# Fitting a nanobody to a HicB family antitoxin

A lone histidine sits on a helix of the target, a bacterial HicB family antitoxin from a type II toxin-antitoxin system. It shares the binding site with a strand edge, several acidic side chains and a hydrophobic helical face.

Target sequence: MDRRTYTVLLEPDPERGGFTATVPAIPEVVTEGDDETHALAMAREAIELYLRYADEKGLPLPVEPEPFRLAVVEVNVEALAAAE

Starting nanobody sequence: QVQLQESGGGLVQAGGSLKLSCTASGLTSSISAMGWFRQIARKKREFVASITRRSGRINYLDSVKGRFIISRDDAKNTLYLQMNSLKPEDTAVYYCAASPFANLLYDEDFYAYWGQGTQVTVSS

All structures and effects on binding are computed predictions, not measurements. Mutations are always in the nanobody, numbering is sequential along each chain, and the incumbent is the best design so far.

1. Does Ser29→Asn retain, exceed or fall short of the starting design's binding? It is predicted to retain it. This CDR1 residue stops packing against target His38 but keeps its backbone hydrogen bond there, suggesting that the packing matters little. The starting design remains the incumbent.

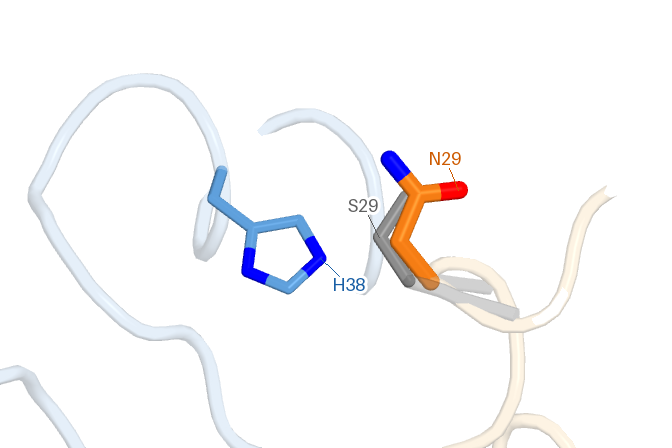
Ser29→Asn beside target His38, with the old side chain gray, the new one orange and target residues blue. Here and below, any dashes link polar atoms that lie close in one sampled model; the text counts only contacts that most of the models share.

2. Are Arg53→Leu, Arg54→Tyr, Ala102→Ile and Tyr113→Pro together a gain or a loss? Seemingly neither; the prediction is a wash. Both CDR2 salt bridges to target Asp34 disappear, as does the hydrogen bond from position 113 to target Glu45. Tyr54 may compensate by lying against target Glu32, Asp34 and His38 and hydrogen bonding to the histidine, while Ile102 preserves alanine's contacts. Nothing is carried forward.

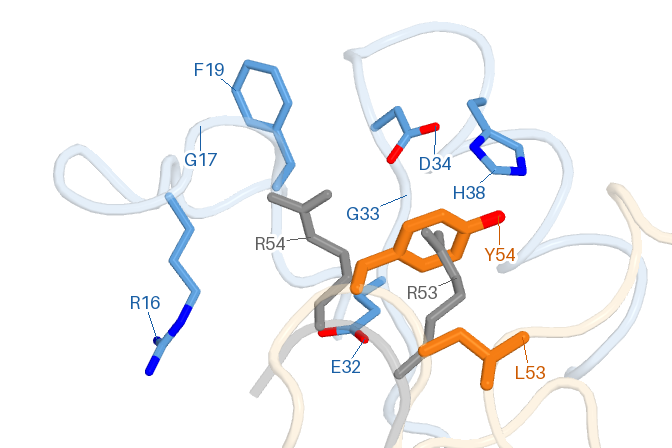
Arg54→Tyr and Arg53→Leu near target Glu32, Asp34 and His38.

3. Is the variant with Ser29→Asp, Ser32→Ile, Pro100→Arg and Asn103→Trp worse at binding than the incumbent? Yes, it is predicted to be worse, and is dropped. In the incumbent's CDR3, Pro100 nestles against target Glu45, Ala46 and Leu49, and Asn103 hydrogen bonds to the target backbone at Glu28 and Val30. Bulkier residues might disrupt both, but the variant cannot be placed reliably.

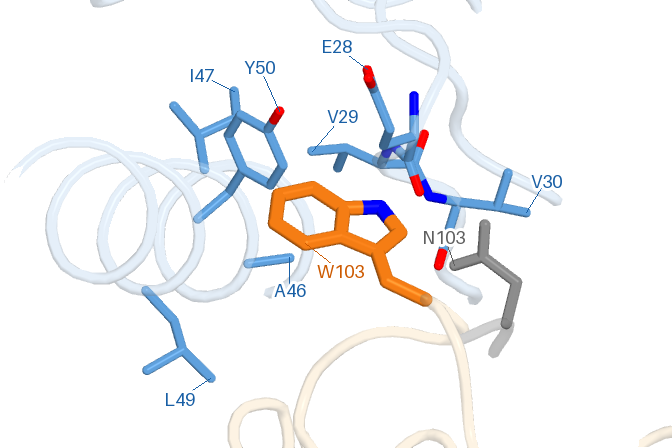
Asn103→Trp, overlaid on the incumbent's pose, near target Glu28, Val29 and Val30.

4. Would Ser30→Thr with Arg54→Thr help or hurt the interaction? Hurt, by the prediction, so the incumbent stays. Binder Ser30 only grazes the target, whereas Arg54 pairs with target Asp34 and hydrogen bonds to the target backbone at Arg16, Gly17 and Gly33. Threonine may be too short to replace these contacts or make tyrosine's alternatives, though the new pose is uncertain and neither mutation is isolated.

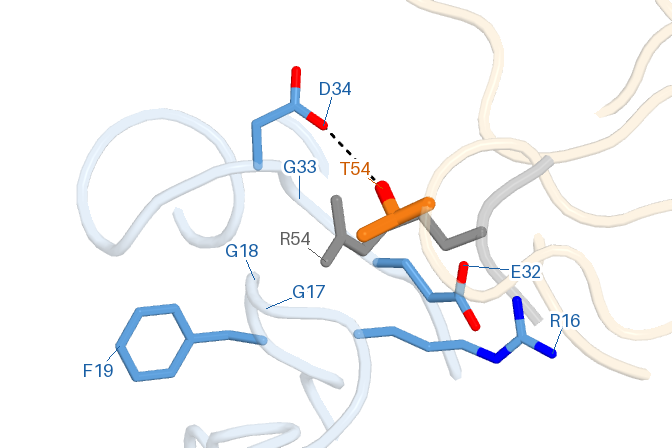
Arg54→Thr near target Arg16, Gly17, Gly33 and Asp34.

5. Would swapping the incumbent for the Ser29→Thr variant improve binding? No, the computed change is lateral, and it is not adopted. Like asparagine, threonine gives up the packing on target His38 and keeps the backbone hydrogen bond, which seems not to require serine.

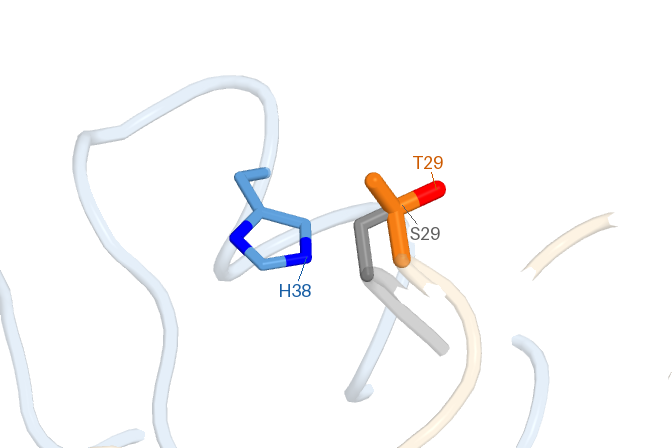
Ser29→Thr beside target His38.

6. Does Ala102→Val match, exceed or fall short of the incumbent? Its predicted binding far exceeds the incumbent's, and it takes over. Both residues pair backbone to backbone with target Val30 and rest on target Val30, Thr31 and Glu32. No new partner explains the gain; binder Ser55 even loses its hydrogen bond to target Glu32, and binder Phe101 its packing on target Tyr50. Valine's branched, strand-favoring side chain plausibly steadies the pairing and fills the space better. The similar isoleucine in trial 2 may have been too large, or masked by its companions.

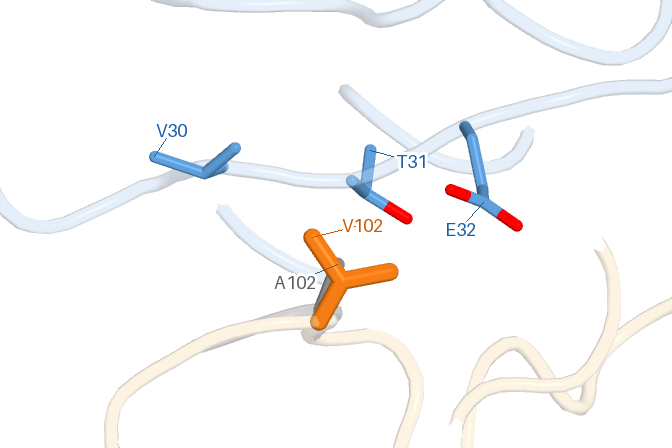
Ala102→Val against target Val30, Thr31 and Glu32.

7. Is Phe110→Ile a gain or a loss for binding? Seemingly a large loss, as modelled, so it is discarded. The phenylalanine ring lies against target Tyr50 and Tyr53, whereas isoleucine merely brushes target Leu49. Hydrophobicity alone appears insufficient without a shape that reaches the tyrosine patch.

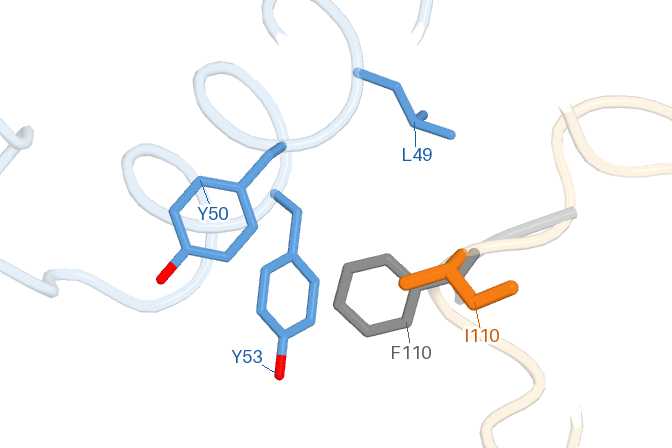
Phe110→Ile near target Leu49, Tyr50 and Tyr53.

8. Do Ser32→Tyr, Val102→Leu, Asn103→Met and Tyr113→Met make binding worse? Yes, far worse in prediction, and none is kept. The mutations remove side chains that hydrogen bond to target Thr31 and the target backbone at Glu28 and Val30, along with the valine on that strand. The strand pairing may suffer, but there is no dependable pose to confirm it.

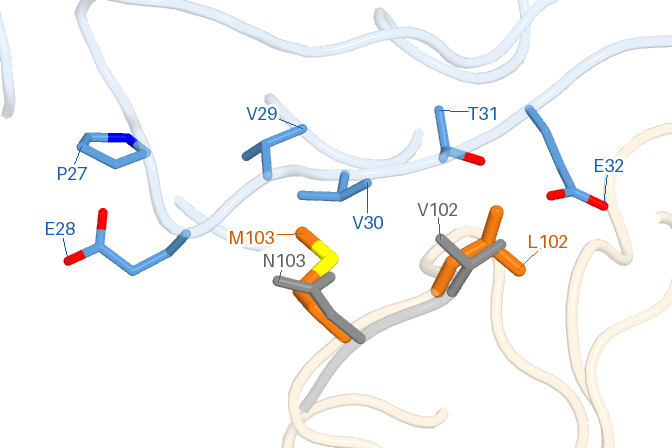
Asn103→Met and Val102→Leu, overlaid on the incumbent's pose, along target Pro27 to Glu32.

9. Would Ser30→Arg, Thr52→Ile, Phe101→Leu and Phe110→Leu help or hurt? They are predicted to help, and all enter the incumbent. Arg30 turns a hydrogen bond with target Glu45 into a salt bridge, while Ile52 just skims target Glu32. Leu101 holds target Val29 and Ala46 but releases Leu49, and Leu110, unlike isoleucine, still reaches target Tyr53. Elsewhere, binder Arg54 gains a salt bridge to target Asp13 and binder Asp107 a hydrogen bond to target Tyr53, although binder Lys44 nears the like-charged target Lys57. Better charge pairing may contribute, but no single mutation can claim the gain.

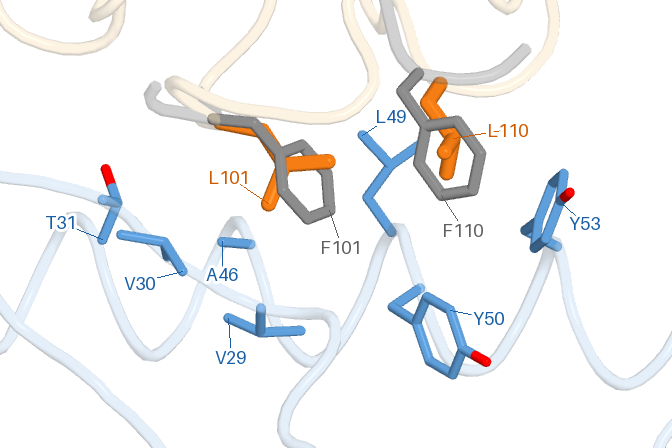
Phe101→Leu and Phe110→Leu near target Val29, Ala46, Leu49 and Tyr53.

10. Would adopting Ser29→Phe and Ser32→Ala improve on the incumbent? Yes, an improvement is predicted, and both are carried forward. Phe29 has no lasting contact, and Ala32 forfeits the hydrogen bond to target Thr31. Binder Arg30, however, stops packing on target Glu45, forms a salt bridge with target Asp34 and hydrogen bonds to target His38 through both backbone and side chain. The benefit may therefore come indirectly, from a rearranged CDR1.

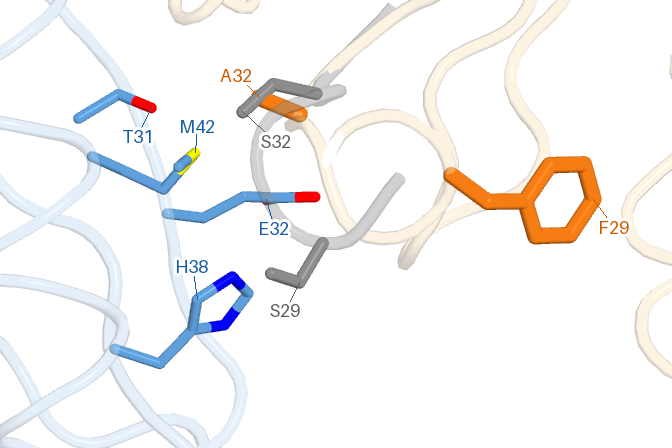
Ser32→Ala and Ser29→Phe near target Thr31, Glu32, His38 and Met42.

11. Does the variant with Ser99→Glu and Asn103→Val equal, surpass or fall short of the incumbent? Its computed binding falls far short, and it is set aside. Valine cannot reproduce asparagine's side-chain hydrogen bond to the backbone of target Glu28, and glutamate adds charge where serine lightly met target Leu49. Either could be costly, but the pose is unresolved.

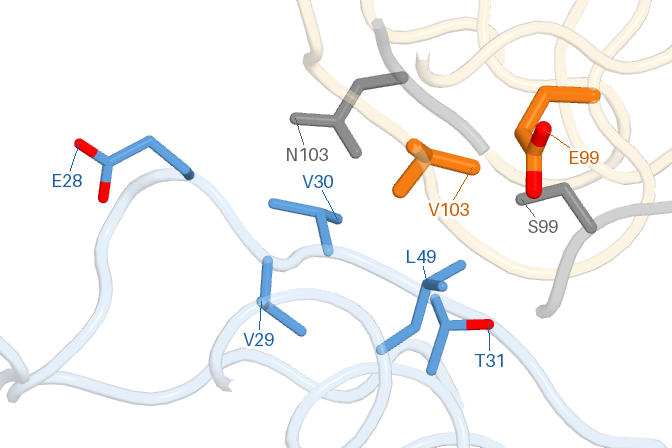
Asn103→Val and Ser99→Glu near target Glu28, Val30 and Leu49.

12. Do Ile31→Ala, Ala32→His, Ser55→Ala and Pro100→Ala amount to a gain or a loss? A large predicted loss, leaving the incumbent in place. Of the replaced residues, only Pro100 has substantial contacts, linking the target helix to a backbone hydrogen bond with target Thr31. Its removal is a reasonable suspect, as is crowding by histidine, but no trustworthy pose distinguishes them.

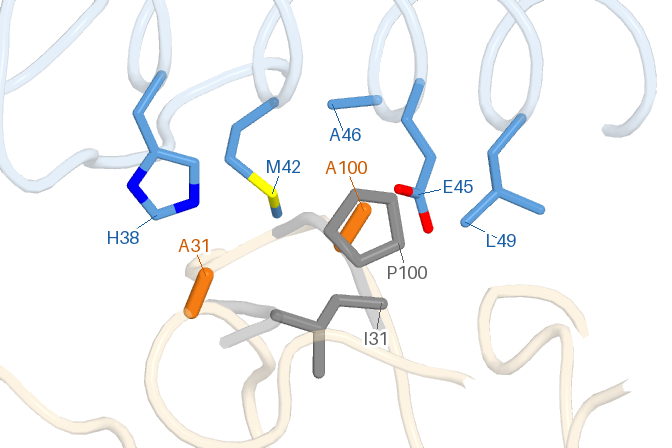
Pro100→Ala and Ile31→Ala near target Met42, Glu45, Ala46 and Leu49.

13. Is binding worse with Pro100→Lys and Ala112→Tyr? Yes, it is expected to be far worse, so neither stays. Lys100 keeps the backbone bond to target Thr31 and adds a salt bridge to target Glu45, but loses proline's packing on the helix. Tyr112 scarcely meets target Leu49, where alanine sat closely, and binder Arg30 loses its bonds to target Asp34 and His38. The new charge pair apparently cannot repay these losses.

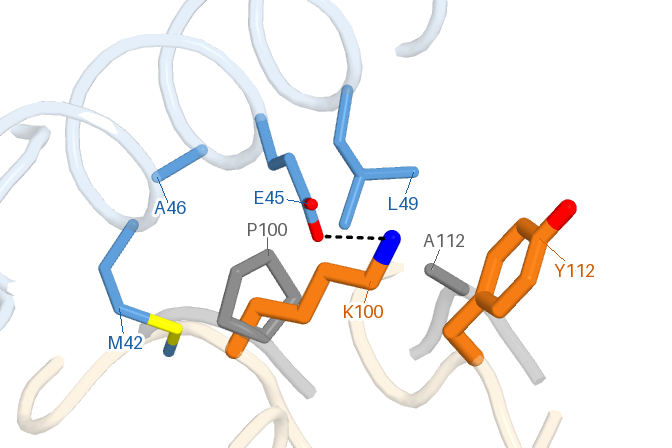
Pro100→Lys and Ala112→Tyr near target Glu45, Ala46 and Leu49.

14. Would Arg30→Pro, Tyr111→Arg, Ala112→Val and Tyr113→Phe help or hurt? They hurt predicted binding greatly and are dropped. Proline has neither arginine's charge nor its hydrogen bond donors to offer target Asp34 and His38, and phenylalanine lacks the hydroxyl that bonds to target Glu45. These explanations remain tentative because the variant's placement is unclear.

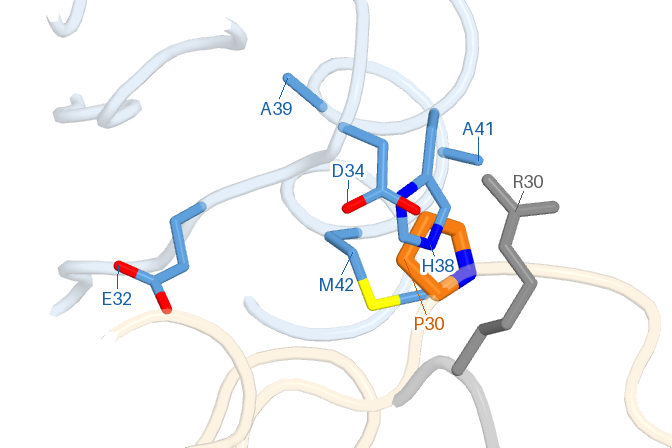
Arg30→Pro, overlaid on the incumbent's pose, near target Asp34 and His38.

15. Would switching to Ala32→Ile, Pro100→Tyr, Leu104→Tyr and Asp109→Tyr improve binding? No, a major setback is predicted, and the incumbent stands. Losing Asp109 removes the charge that pairs with target Lys57, while larger residues at binder positions 32 and 100 may crowd the target's strand and helix. Without a credible pose, the cause stays open.

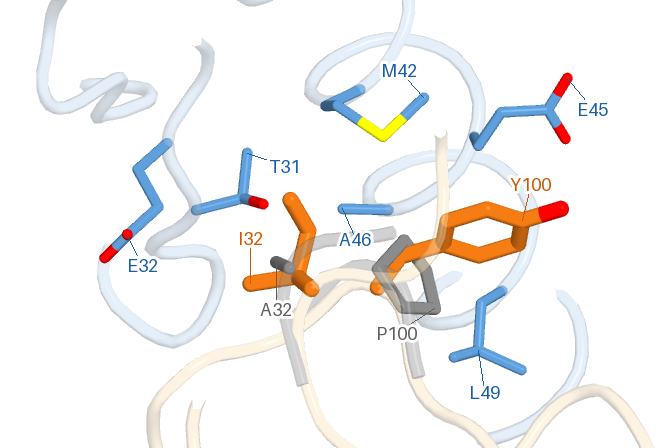
Pro100→Tyr and Ala32→Ile near target Thr31, Met42, Glu45 and Leu49.

16. Do Arg30→Leu, Leu101→Ala, Leu110→Tyr and Tyr111→Val retain, exceed or fall short of the incumbent's binding? They fall far short in prediction and are not kept. Leu30 leans on target Glu45 instead of bonding to target Asp34 and His38, and Ala101 loses the packing on target Val29 and Ala46. Binder Asp107 and Tyr113 also lose their hydrogen bonds. Tyr110 reaches target Tyr50 as well as Tyr53, and binder Phe29 gains a backbone bond to target His38, but these seem too little to compensate.

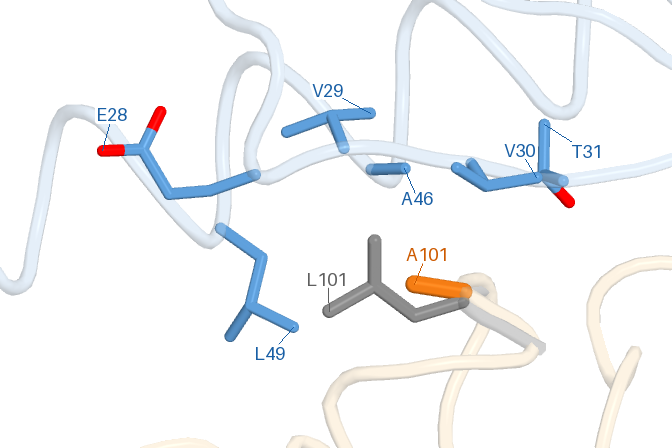
Leu101→Ala near target Val29, Val30, Thr31 and Ala46.

The best design overall comes from trial 10 and is predicted to bind far better than the start. It carries Ser29→Phe, Ser30→Arg, Ser32→Ala, Thr52→Ile, Phe101→Leu, Ala102→Val and Phe110→Leu.

Final sequence: QVQLQESGGGLVQAGGSLKLSCTASGLTFRIAAMGWFRQIARKKREFVASIIRRSGRINYLDSVKGRFIISRDDAKNTLYLQMNSLKPEDTAVYYCAASPLVNLLYDEDLYAYWGQGTQVTVSS

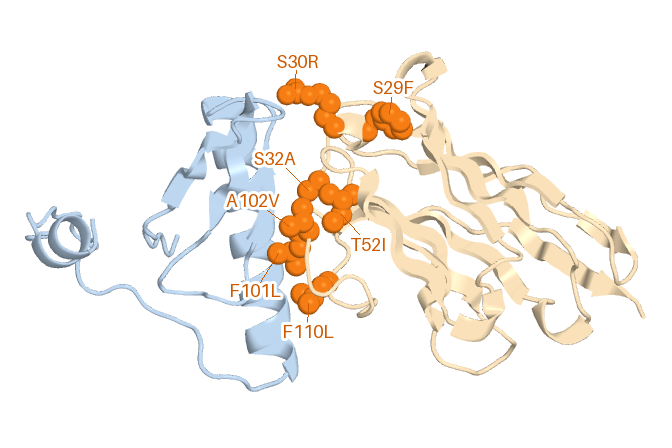
The final complex, with the target pale blue, the binder pale orange and side chains that differ from the start as orange spheres.

The predictions favor a CDR3 that pairs with the target's strand edge while covering its helix. Valine at binder position 102 is the only gain traced to a single mutation. Around it, the favored binder has proline at 100, a sizeable hydrophobic residue at 101, hydrogen-bonding asparagine at 103, and phenylalanine or leucine at 110 to reach target Tyr53. Binder arginines at 30, 53 and 54 complement the acidic patch around target Asp34, with Arg30 also engaging target His38. Binder Asp107, Asp109 and Tyr113 provide polar partners for target Tyr53, Lys57 and Glu45, respectively, while binder position 29 tolerates variety.

The predictions disfavor isoleucine at binder position 110. On the weaker evidence of combined mutations, they also argue against replacing Pro100 or Asn103, shrinking position 101 to alanine, removing Arg30, or adding bulk at 32 and 112.